# Shaping a nanobody against an acyl-CoA thioesterase

The surface this nanobody covers combines a helix, a β-strand and the loop leading into that strand, with hydrophobic side chains lying among acidic ones. It belongs to the target, an acyl-CoA thioesterase from the Bacteroidota/Chlorobiota group. All structures and binding outcomes here come from computation, not experiment.

Target sequence: MGVVYNGNYLSYFEIGRNELMRHLGLAYTEVEKSGLILPVIDAYVKYIKPAYYDDVLEINARLDETLSAKIQFIYTISCNNVIIAEGYTNHVFANAETMKPVRPPKMYVELLQKHLGKL

Starting nanobody: EVQLVESGGGLVQAGGSLRLSCAASGRTISDYNLGWFRQAPGKERTFVARIDSGDGTTYYADSVKGRFTISRDNAKNTVYLQMNSLKPEDTAIYYCAAMLDGGFTQILLYWGQGTQVTVSS

This is the structural model for those sequences.
């Protein structure tokens, strides 16, 4: 049984992030319709245990709720209830045409406020 | 954003049959690999069956091959598990799951709440 290549773990993070963004109403397609993109500016992966081919992995992604120009997603990956990897990705909103960073849009700020537990 | 709700569990005598259903809402499930897992009391959750998106290839745990059949109906946004020739060892909570391919792994994204199946001697 083969061992999963370390680079795939960033793809696993992306899967979890995409599903979280969709749940929050911020799917990448909606962000792009606003003329924005959300590029990754850096990433961190801690490899705790290997994953093997045919494993079933659970990805937990959450948004760091700190209001900031930098957007951080935090991840854990587990297999059979054992954490095998963890990490984060950092992003900024950028104008899709100019590629220049912009402040988080109002729709993102409102979603953060909604999910901070202050209803 | 996908919600999975299982139904069809219950009490059945050994040798009997049950059909489990798992209805999805929120998004169409046609792009997901769908599966069933089960958890017996005091044990870990274990794989039962999976049906892949696209070509619909099926996979089964050895303990259920020939007795259980997984199927999907994308138009109804539903996955099924037909369980025949049930044994007391099949007693468990059965969970529906939706997954995406991770290349060489399955990335589990959604679980249902589970439905109890109890097989009496």
């Amino acid at each position: 049984m083969g061992v999963v290549y370390n680079g795939n773990y960033l793809s696993y993070f992306e899967i979890g992030r995409n599903e979280l963004m969709r749940h929050l109403g911020l799917a990448y397609t909606e962000v792009e319709k606003s003329g924005l993109i959300l590029p990754v500016i850096d990433a961190y992966v801690k490899y705790i245990k290997p994953a093997y081919y045919d494993d079933v992995l659970e990805i937990n992604a959450r948004l760091d709720e700190t209001l900031s120009a930098k957007i951080q997603f935090i991840y854990t990956i587990s297999c059979n209830n054992v954490i095998i990897a963890e990490g984060y990705t950092n992003h900024v909103f950028a104008n899709a045409e100019t590629m220049k960073p912009v402040r988080p849009p109002k729709m993102y700020v409102e979603l953060l406020q909604k999910h901070l537990g202050k209803l | 954003e996908v919600q999975l709700v299982e139904s069809g569990g219950g009490l059945v005598q050994a040798g009997g049959s049950l059909r489990l259903s798992c209805a999805a809402s929120g998004r169409t499930i046609s792009d997901y690999n769908l599966g069933w897992f089960r958890q017996a009391p005091g044990k870990e959750r274990t794989f039962v069956a999976r049906i892949d998106s696209g070509d619909g290839t099926t996979y089964y745990a050895d303990s259920v091959k020939g007795r259980f059949t997984i199927s999907r109906d994308n138009a109804k946004n539903t996955v099924y598990l037909q369980m025949n020739s049930l044994k007391p060892e099949d007693t468990a909570i059965y969970y529906c799951a939706a997954m995406l391919d991770g290349g060489f792994t399955q990335i589990l994204l959604y679980w249902g709440q589970g439905t109890q199946v109890t097989v009496s001697s």

Numbering runs sequentially along each chain, without an antibody numbering scheme. The target's helix presents Tyr12, Ile15 and Glu19, its loop Tyr52 to Asp55, and its strand Val56 to Ile59. The binder's CDR3 loop lies along this patch, forming backbone hydrogen bonds with the target's Asp54, Asp55 and Leu57. Each candidate mutates the working design, meaning the best binder so far, and is compared with it.

## 1. Leu100→Tyr/Leu109→Asp

In CDR3, Leu100 only grazes the target's Ile15 and Glu19, while Leu109 rests against Glu19. Compared with the working design, the pair produces far looser predicted binding, and neither is kept.

No reliable pose emerges. Aspartate would put a negative charge beside the target's glutamate, and tyrosine may crowd the helix, but their effects cannot be separated.

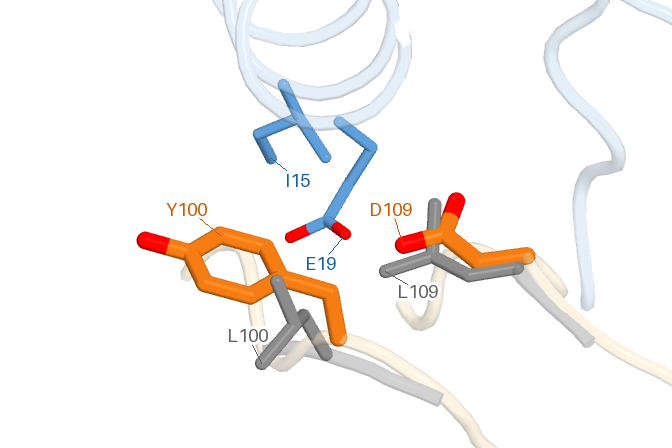
Leu100→Tyr/Leu109→Asp laid onto the earlier design's pose near target Ile15 and Glu19, with old side chains gray, new ones orange and target residues blue. Here and below, any dashes link polar atoms that lie close in one sampled model; the description keeps to bonds found in a majority of the models.

## 2. Leu100→Val/Thr105→Val

Leu100 again starts with only glancing contacts. Thr105, also in CDR3, hydrogen-bonds to the target's Tyr12 and leans on Asp55 and Leu57. These mutations probably leave the binder holding the target more tightly in the model, and both enter the working design.

Val100 settles against the target's Ile15, and Val105 touches Tyr12, Asp55 and Leu57. Valine keeps threonine's shape with a methyl in place of the hydroxyl, which may suit these partly hydrophobic surroundings. This candidate alone cannot divide the credit.

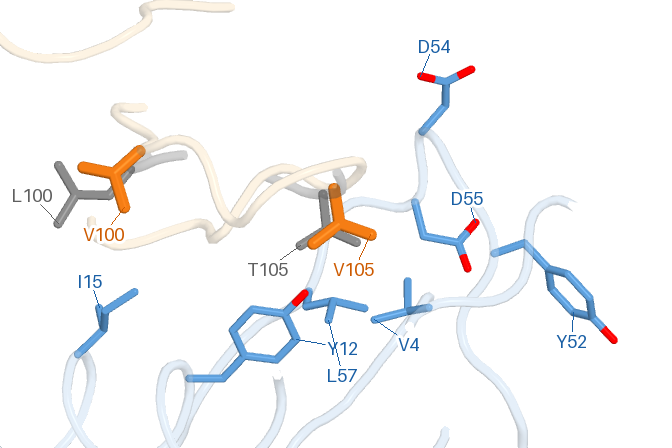
Leu100→Val/Thr105→Val among target residues including Tyr12, Ile15, Asp55 and Leu57.

## 3. Ile107→Phe

The binder's Ile107 sits between the target's helix and strand, touching Tyr12, Ile15, Leu57 and Ile59. Relative to the working design, phenylalanine seems to leave predicted complex formation about the same, so isoleucine stays.

The ring reaches the same partners, suggesting that this hydrophobic cluster accepts either shape. Elsewhere, the binder's Glu1 and Tyr32 gain contacts with the target's His23 and Glu19, respectively, while binder Gly102 loses its backbone hydrogen bond to target Tyr12.

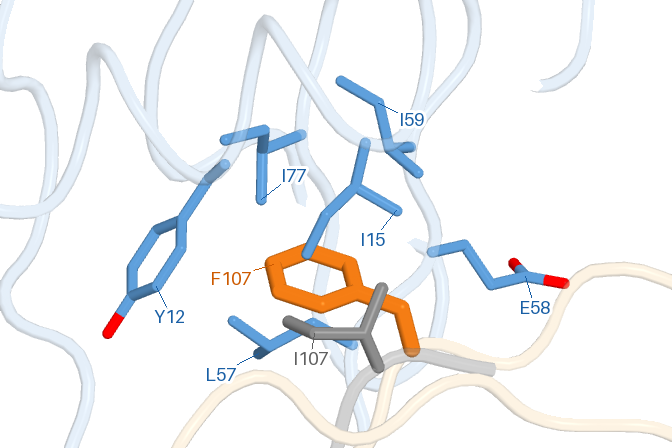
Ile107→Phe beside target Tyr12, Ile15, Leu57 and Ile59.

## 4. Leu108→Trp

The binder's Leu108 lies across the target's Val56 and Glu58, and its backbone hydrogen-bonds to that of Leu57. If this mutation goes ahead, the working design is expected to remain much the better binder, so leucine stays.

The complex has no dependable pose. Backbone pairing holds two chains close together, and the bulky indole may not fit at that spacing.

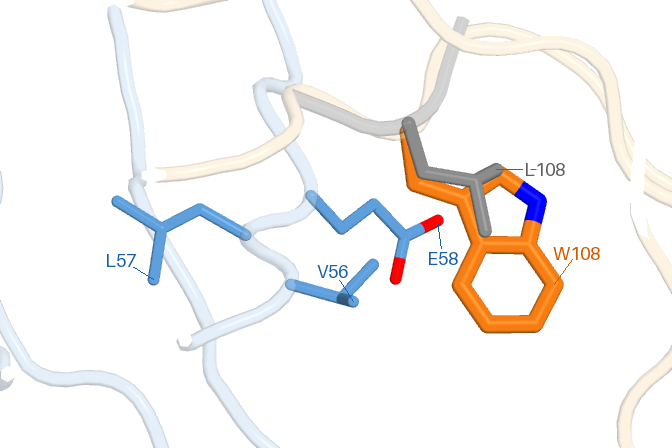
Leu108→Trp beside target Val56, Leu57 and Glu58.

## 5. Val105→Ala

The binder's Val105 touches the target's Tyr12, Asp55 and Leu57. Trimming it to alanine produces much looser computed binding than the working design shows, and valine is retained.

Ala105 reaches only Leu57, and the bond from binder Gly102 to target Tyr12 disappears. A lone methyl group probably leaves this space underfilled.

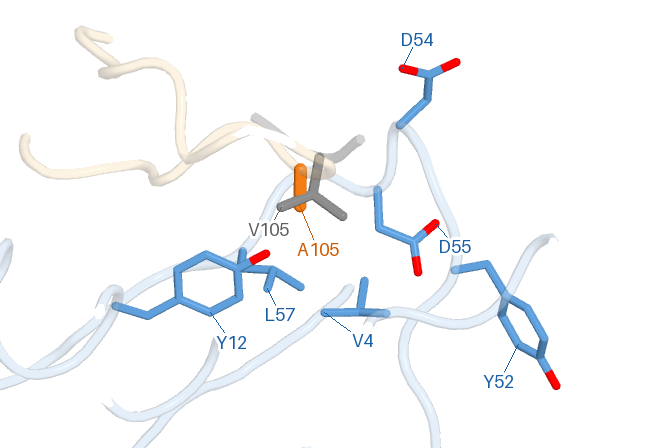
Val105→Ala near target Tyr12, Asp55 and Leu57.

## 6. Tyr32→Phe/Leu109→Lys

Tyr32, in CDR1, just brushes the target's Glu19, which the binder's Leu109 also contacts. The prediction is that this pair probably leaves the binder gripping less tightly, and both are dropped.

Lys109 forms a salt bridge with Glu19, while Phe32 has no lasting contact. Binder Met99 gains target Val56, but binder Val100 and Gly102 lose their holds on Ile15 and Tyr12. An exposed salt bridge competes with water and may not repay those losses, though either mutation could be responsible.

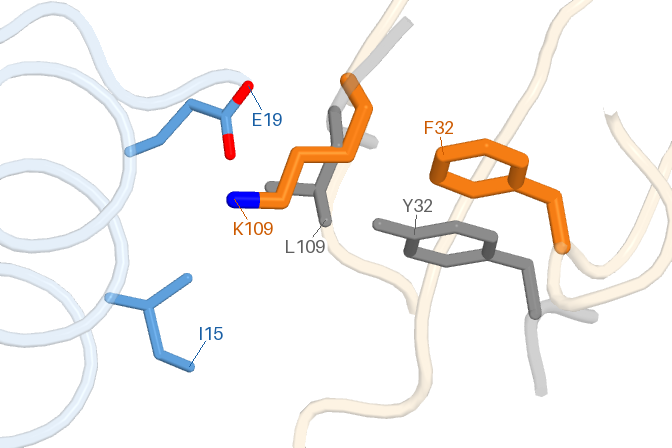
Tyr32→Phe/Leu109→Lys near target Ile15 and Glu19.

## 7. Leu109→Tyr

Here the binder's Leu109, lying against the target's Glu19, changes alone. Relative to the working design, tyrosine seems to strongly disfavor complex formation in the model, and it is discarded.

Tyr109 touches the target's Ile15 and Glu19 and hydrogen-bonds to the Ile15 backbone, while binder Glu1 reaches target His23. These added contacts do not explain the decline. Perhaps the rigid ring fits only with strain.

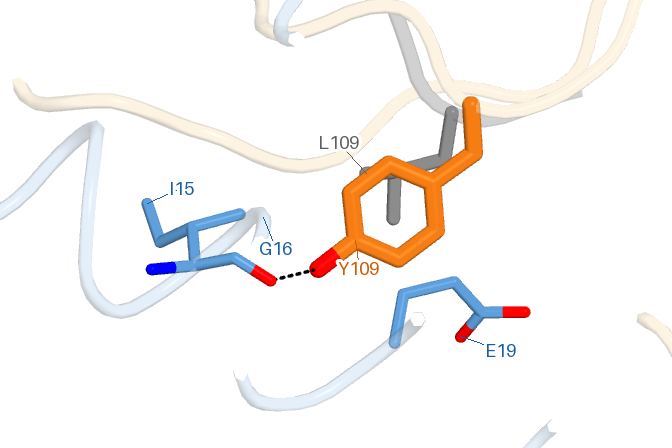
Leu109→Tyr beside target Ile15, Gly16 and Glu19.

## 8. Phe104→His

In CDR3, Phe104 rests on the target's Tyr53 and shares a backbone hydrogen bond with Asp54. With histidine here, the working design is predicted to be outperformed, so His104 is carried forward.

Histidine preserves both interactions and adds a hydrogen bond to Tyr53. A flat ring with polar nitrogens plausibly suits tyrosine, which offers both an aromatic face and a hydroxyl.

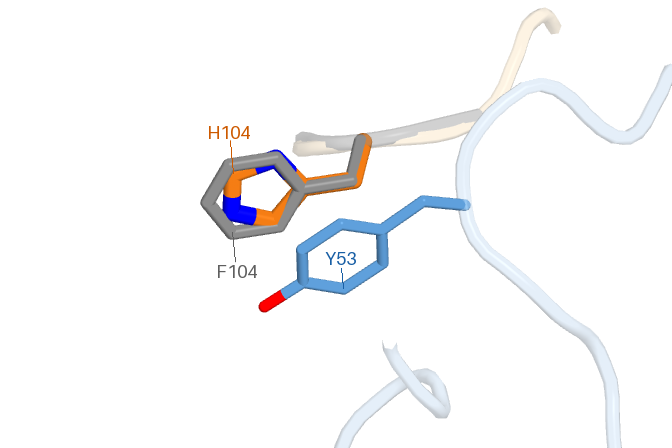
Phe104→His next to target Tyr53.

## 9. Gly54→Asp

The binder's Gly54, in CDR2, has no persistent contact with the target. Compared with the working design, aspartate produces essentially equivalent predicted binding, and glycine remains.

The new side chain finds no partner either, so its charge is presumably too distant to matter.

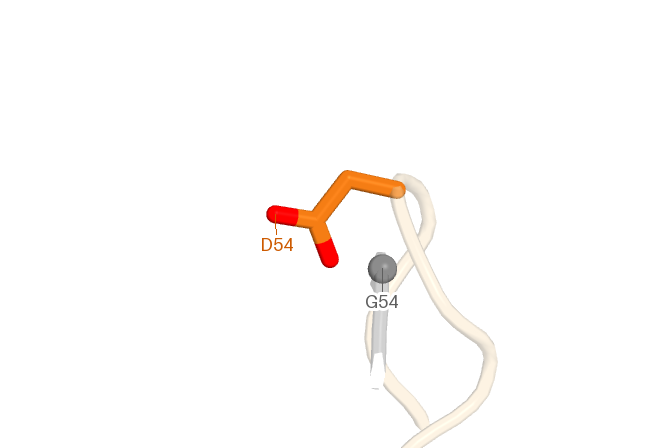
Gly54→Asp in the binder, with no target residue close enough to be drawn.

## 10. Val105→His

The binder's Val105 fills the space by the target's Tyr12, Asp55 and Leu57. Histidine probably leaves the modelled complex less tightly bound, and it is not adopted.

His105 keeps those neighbors and hydrogen-bonds to the target's Tyr12 and Tyr52 backbone, while other binder residues gain contacts with Glu19 and His23. However, binder Gly102 and Gln106 lose their backbone bonds to target Tyr12 and Asp55. The larger ring may push CDR3 out of position.

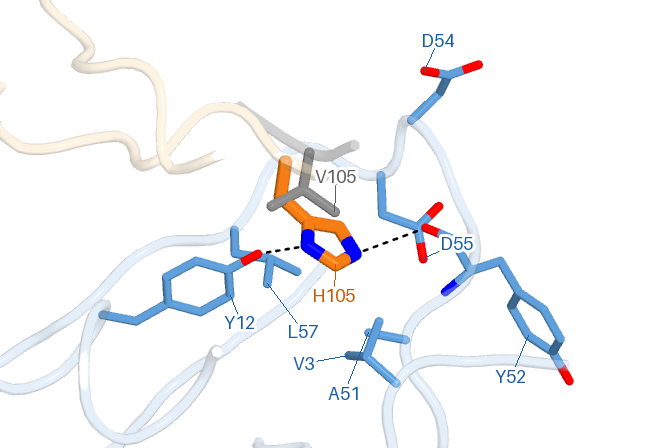
Val105→His among target Tyr12, Tyr52, Asp55 and Leu57.

## 11. Gly102→Arg/Ile107→Arg

The backbone of binder Gly102 bonds to the target's Tyr12, and Ile107 nestles among Tyr12, Ile15, Leu57 and Ile59. Relative to the working design, the arginines seem to heavily disfavor predicted complex formation, and neither is kept.

No trustworthy pose is found. Burying a charge in a hydrophobic cluster is a likely cause, although replacing the flexible glycine could also distort the loop.

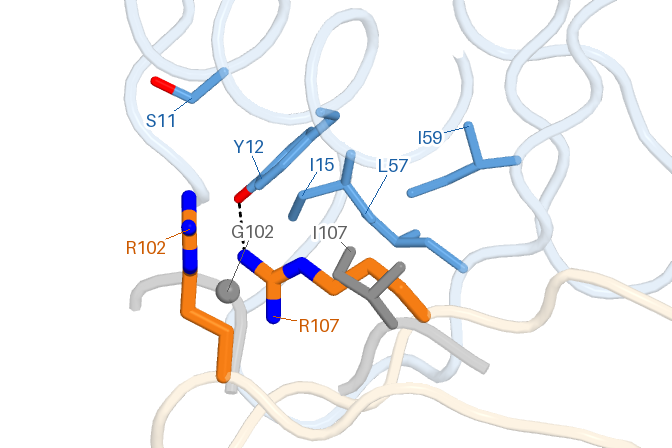
Gly102→Arg/Ile107→Arg near target Ser11, Tyr12, Ile15, Leu57 and Ile59.

## 12. Leu108→Arg

The binder's Leu108 spans the target's Val56 and Glu58, pairing through its backbone with Leu57. If arginine goes in, the working design is expected to be the better binder by far, so leucine stays.

Although Glu58 offers an opposite charge, the model settles on no convincing pose. As with tryptophan, the side chain may simply be too large.

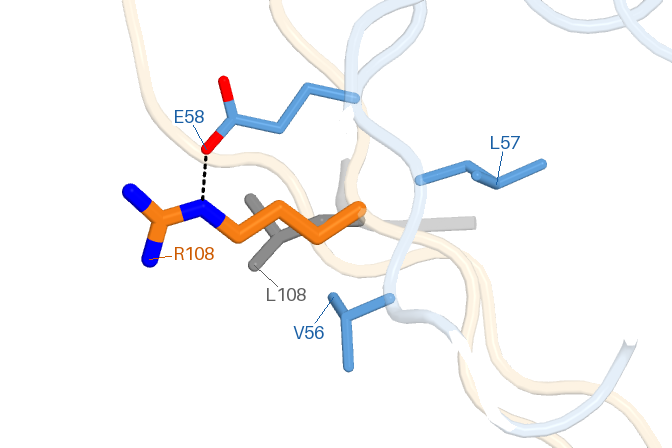
Leu108→Arg beside target Val56, Leu57 and Glu58.

## 13. Ile107→Thr

This time the binder's Ile107, surrounded by the target's Tyr12, Ile15, Leu57 and Ile59, changes alone. Threonine produces far looser computed binding than the working design, and it is set aside.

Thr107 no longer reaches Leu57. Binder Gly102 and Trp111 lose hydrogen bonds to target Tyr12 and Glu58, and new contacts with Glu19 and His23 do not compensate. Given that phenylalanine is tolerated, the site appears to need hydrophobic bulk.

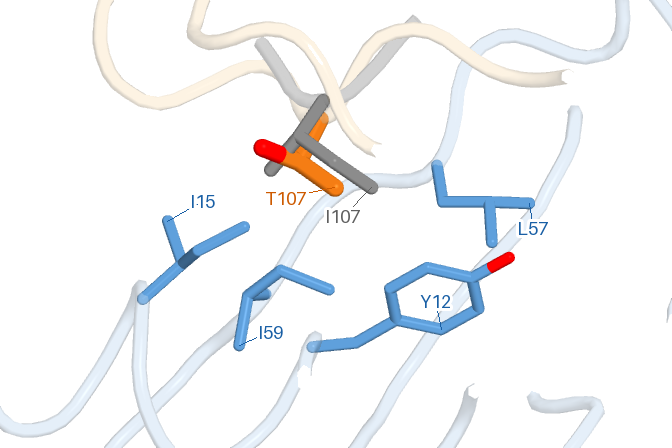
Ile107→Thr beside target Tyr12, Ile15, Leu57 and Ile59.

## 14. Leu108→Ala

The binder's Leu108 meets the target's Val56 and Glu58 with its side chain and Leu57 with its backbone. Alanine probably leaves the nanobody binding more tightly in the model, and it joins the working design.

Ala108 keeps only the backbone bond, and binder Gln106 also lets go of Val56. However, the binder's framework Arg45 now forms a salt bridge with target Glu58, Tyr32 hydrogen-bonds to target Glu19, and Glu1 touches target His23. Removing bulk may let the nanobody settle closer, consistent with the results for tryptophan and arginine.

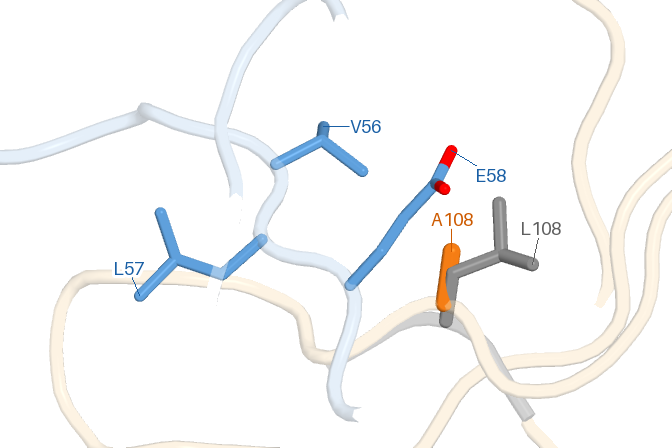
Leu108→Ala beside target Val56, Leu57 and Glu58.

## 15. Leu109→Gly

The binder's Leu109 now touches both Ile15 and Glu19 on the target. Relative to the working design, glycine seems to disfavor complex formation in the prediction, so leucine is retained.

Gly109 makes no steady contact, and binder Glu1 leaves target His23. Losing the side chain probably uncovers part of the helix and may make CDR3 floppier.

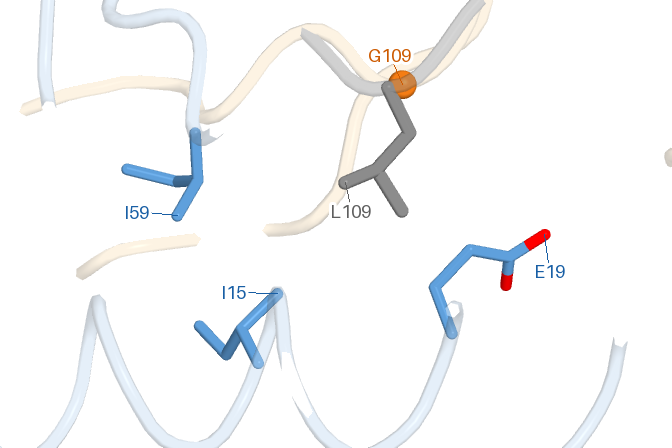
Leu109→Gly near target Ile15, Glu19 and Ile59.

## 16. Tyr32→Asn/Val105→Phe

The binder's Tyr32 now hydrogen-bonds to the target's Glu19, while Val105 contacts Tyr12, Asp55 and Leu57. If both mutations go ahead, the working design is predicted to remain far ahead, so neither is carried forward.

Asn32 loses touch with the target. Phe105 extends its reach to the target's Val4, Ala51 and Tyr52, but binder Gln106 loses its backbone bond to Asp55, and Leu109 slips off Ile15. That backbone bond also breaks with His105, hinting at crowding, though Asn32 may share the blame.

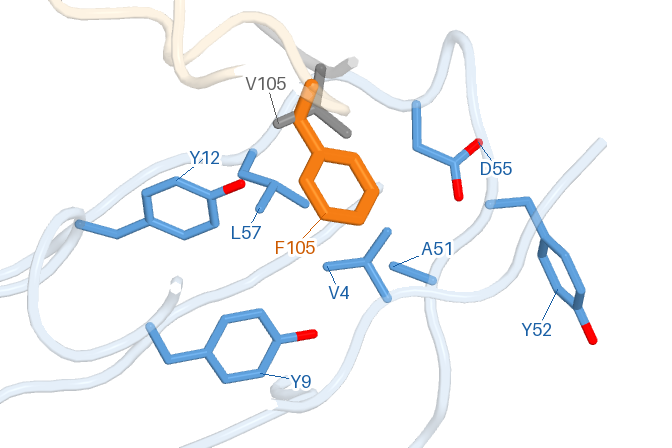
Val105→Phe among target Val4, Tyr12, Ala51, Tyr52, Asp55 and Leu57.

## 17. Val100→Leu

The binder's Val100 rests against the target's Ile15. Restoring the original leucine produces about the same predicted binding as the working design, and valine stays.

Leu100 only skims Ile15, so that contact appears to matter little. This suggests that Thr105→Val supplies most of the gain in candidate 2, although the surrounding sequence has since changed.

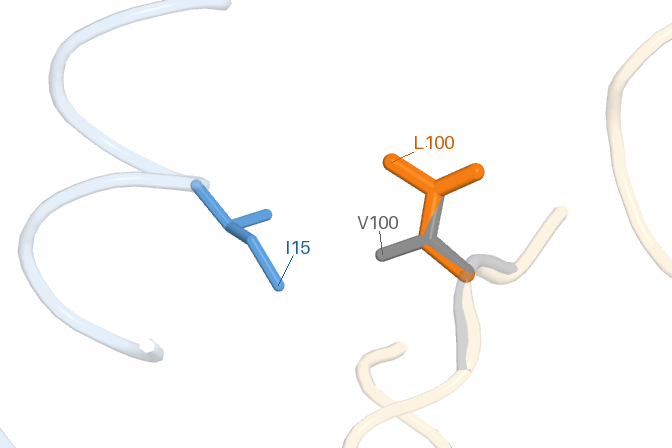
Val100→Leu near target Ile15.

## The resulting design

The best design overall is candidate 14, carrying Leu100→Val/Phe104→His/Thr105→Val/Leu108→Ala. It is predicted to bind far better than the starting nanobody, with moderate confidence in its modelled interface.

Final nanobody: EVQLVESGGGLVQAGGSLRLSCAASGRTISDYNLGWFRQAPGKERTFVARIDSGDGTTYYADSVKGRFTISRDNAKNTVYLQMNSLKPEDTAIYYCAAMVDGGHVQIALYWGQGTQVTVSS

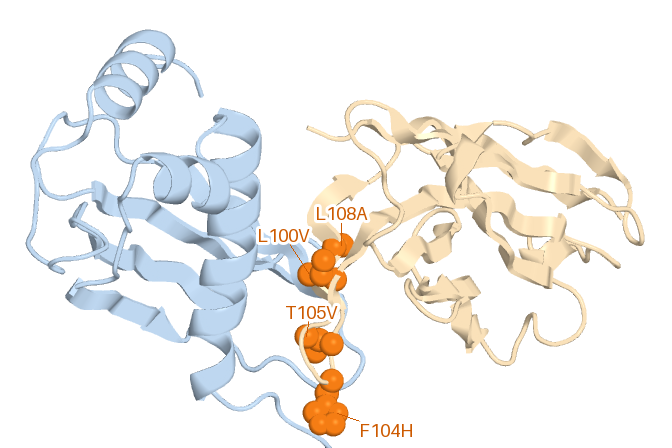
The whole final complex, with the target pale blue, the binder pale orange and side chains that differ from the start as orange spheres.

## What this target wants from a binder

The predictions favor a CDR3 whose backbone pairs with the target's Asp54, Asp55 and Leu57, with side chains sized to preserve that pairing. Binder position 107 needs a substantial hydrophobic residue, isoleucine or phenylalanine, for the cluster of Tyr12, Ile15, Leu57 and Ile59. Valine fits best of those tried at 105, small alanine at 108, and leucine at 109, against the target's Ile15 and Glu19. Histidine is favored at 104 beside the target's Tyr53, although its added hydrogen bond does not persist in the final model.

Around this core, the binder's Arg27, Tyr32 and Tyr110 engage the target's Glu19, while Arg45 and Trp111 engage Glu58. Binder positions 54 and 100 tolerate the changes tried.

The predictions argue against bulk at 108, a small or polar residue at 107, alanine or a ring at 105, and glycine or tyrosine at 109. Every candidate that adds a charge to CDR3 also binds worse in the model, though most of those carry a second mutation. Extra contacts alone are a poor guide here, where fit appears to matter more.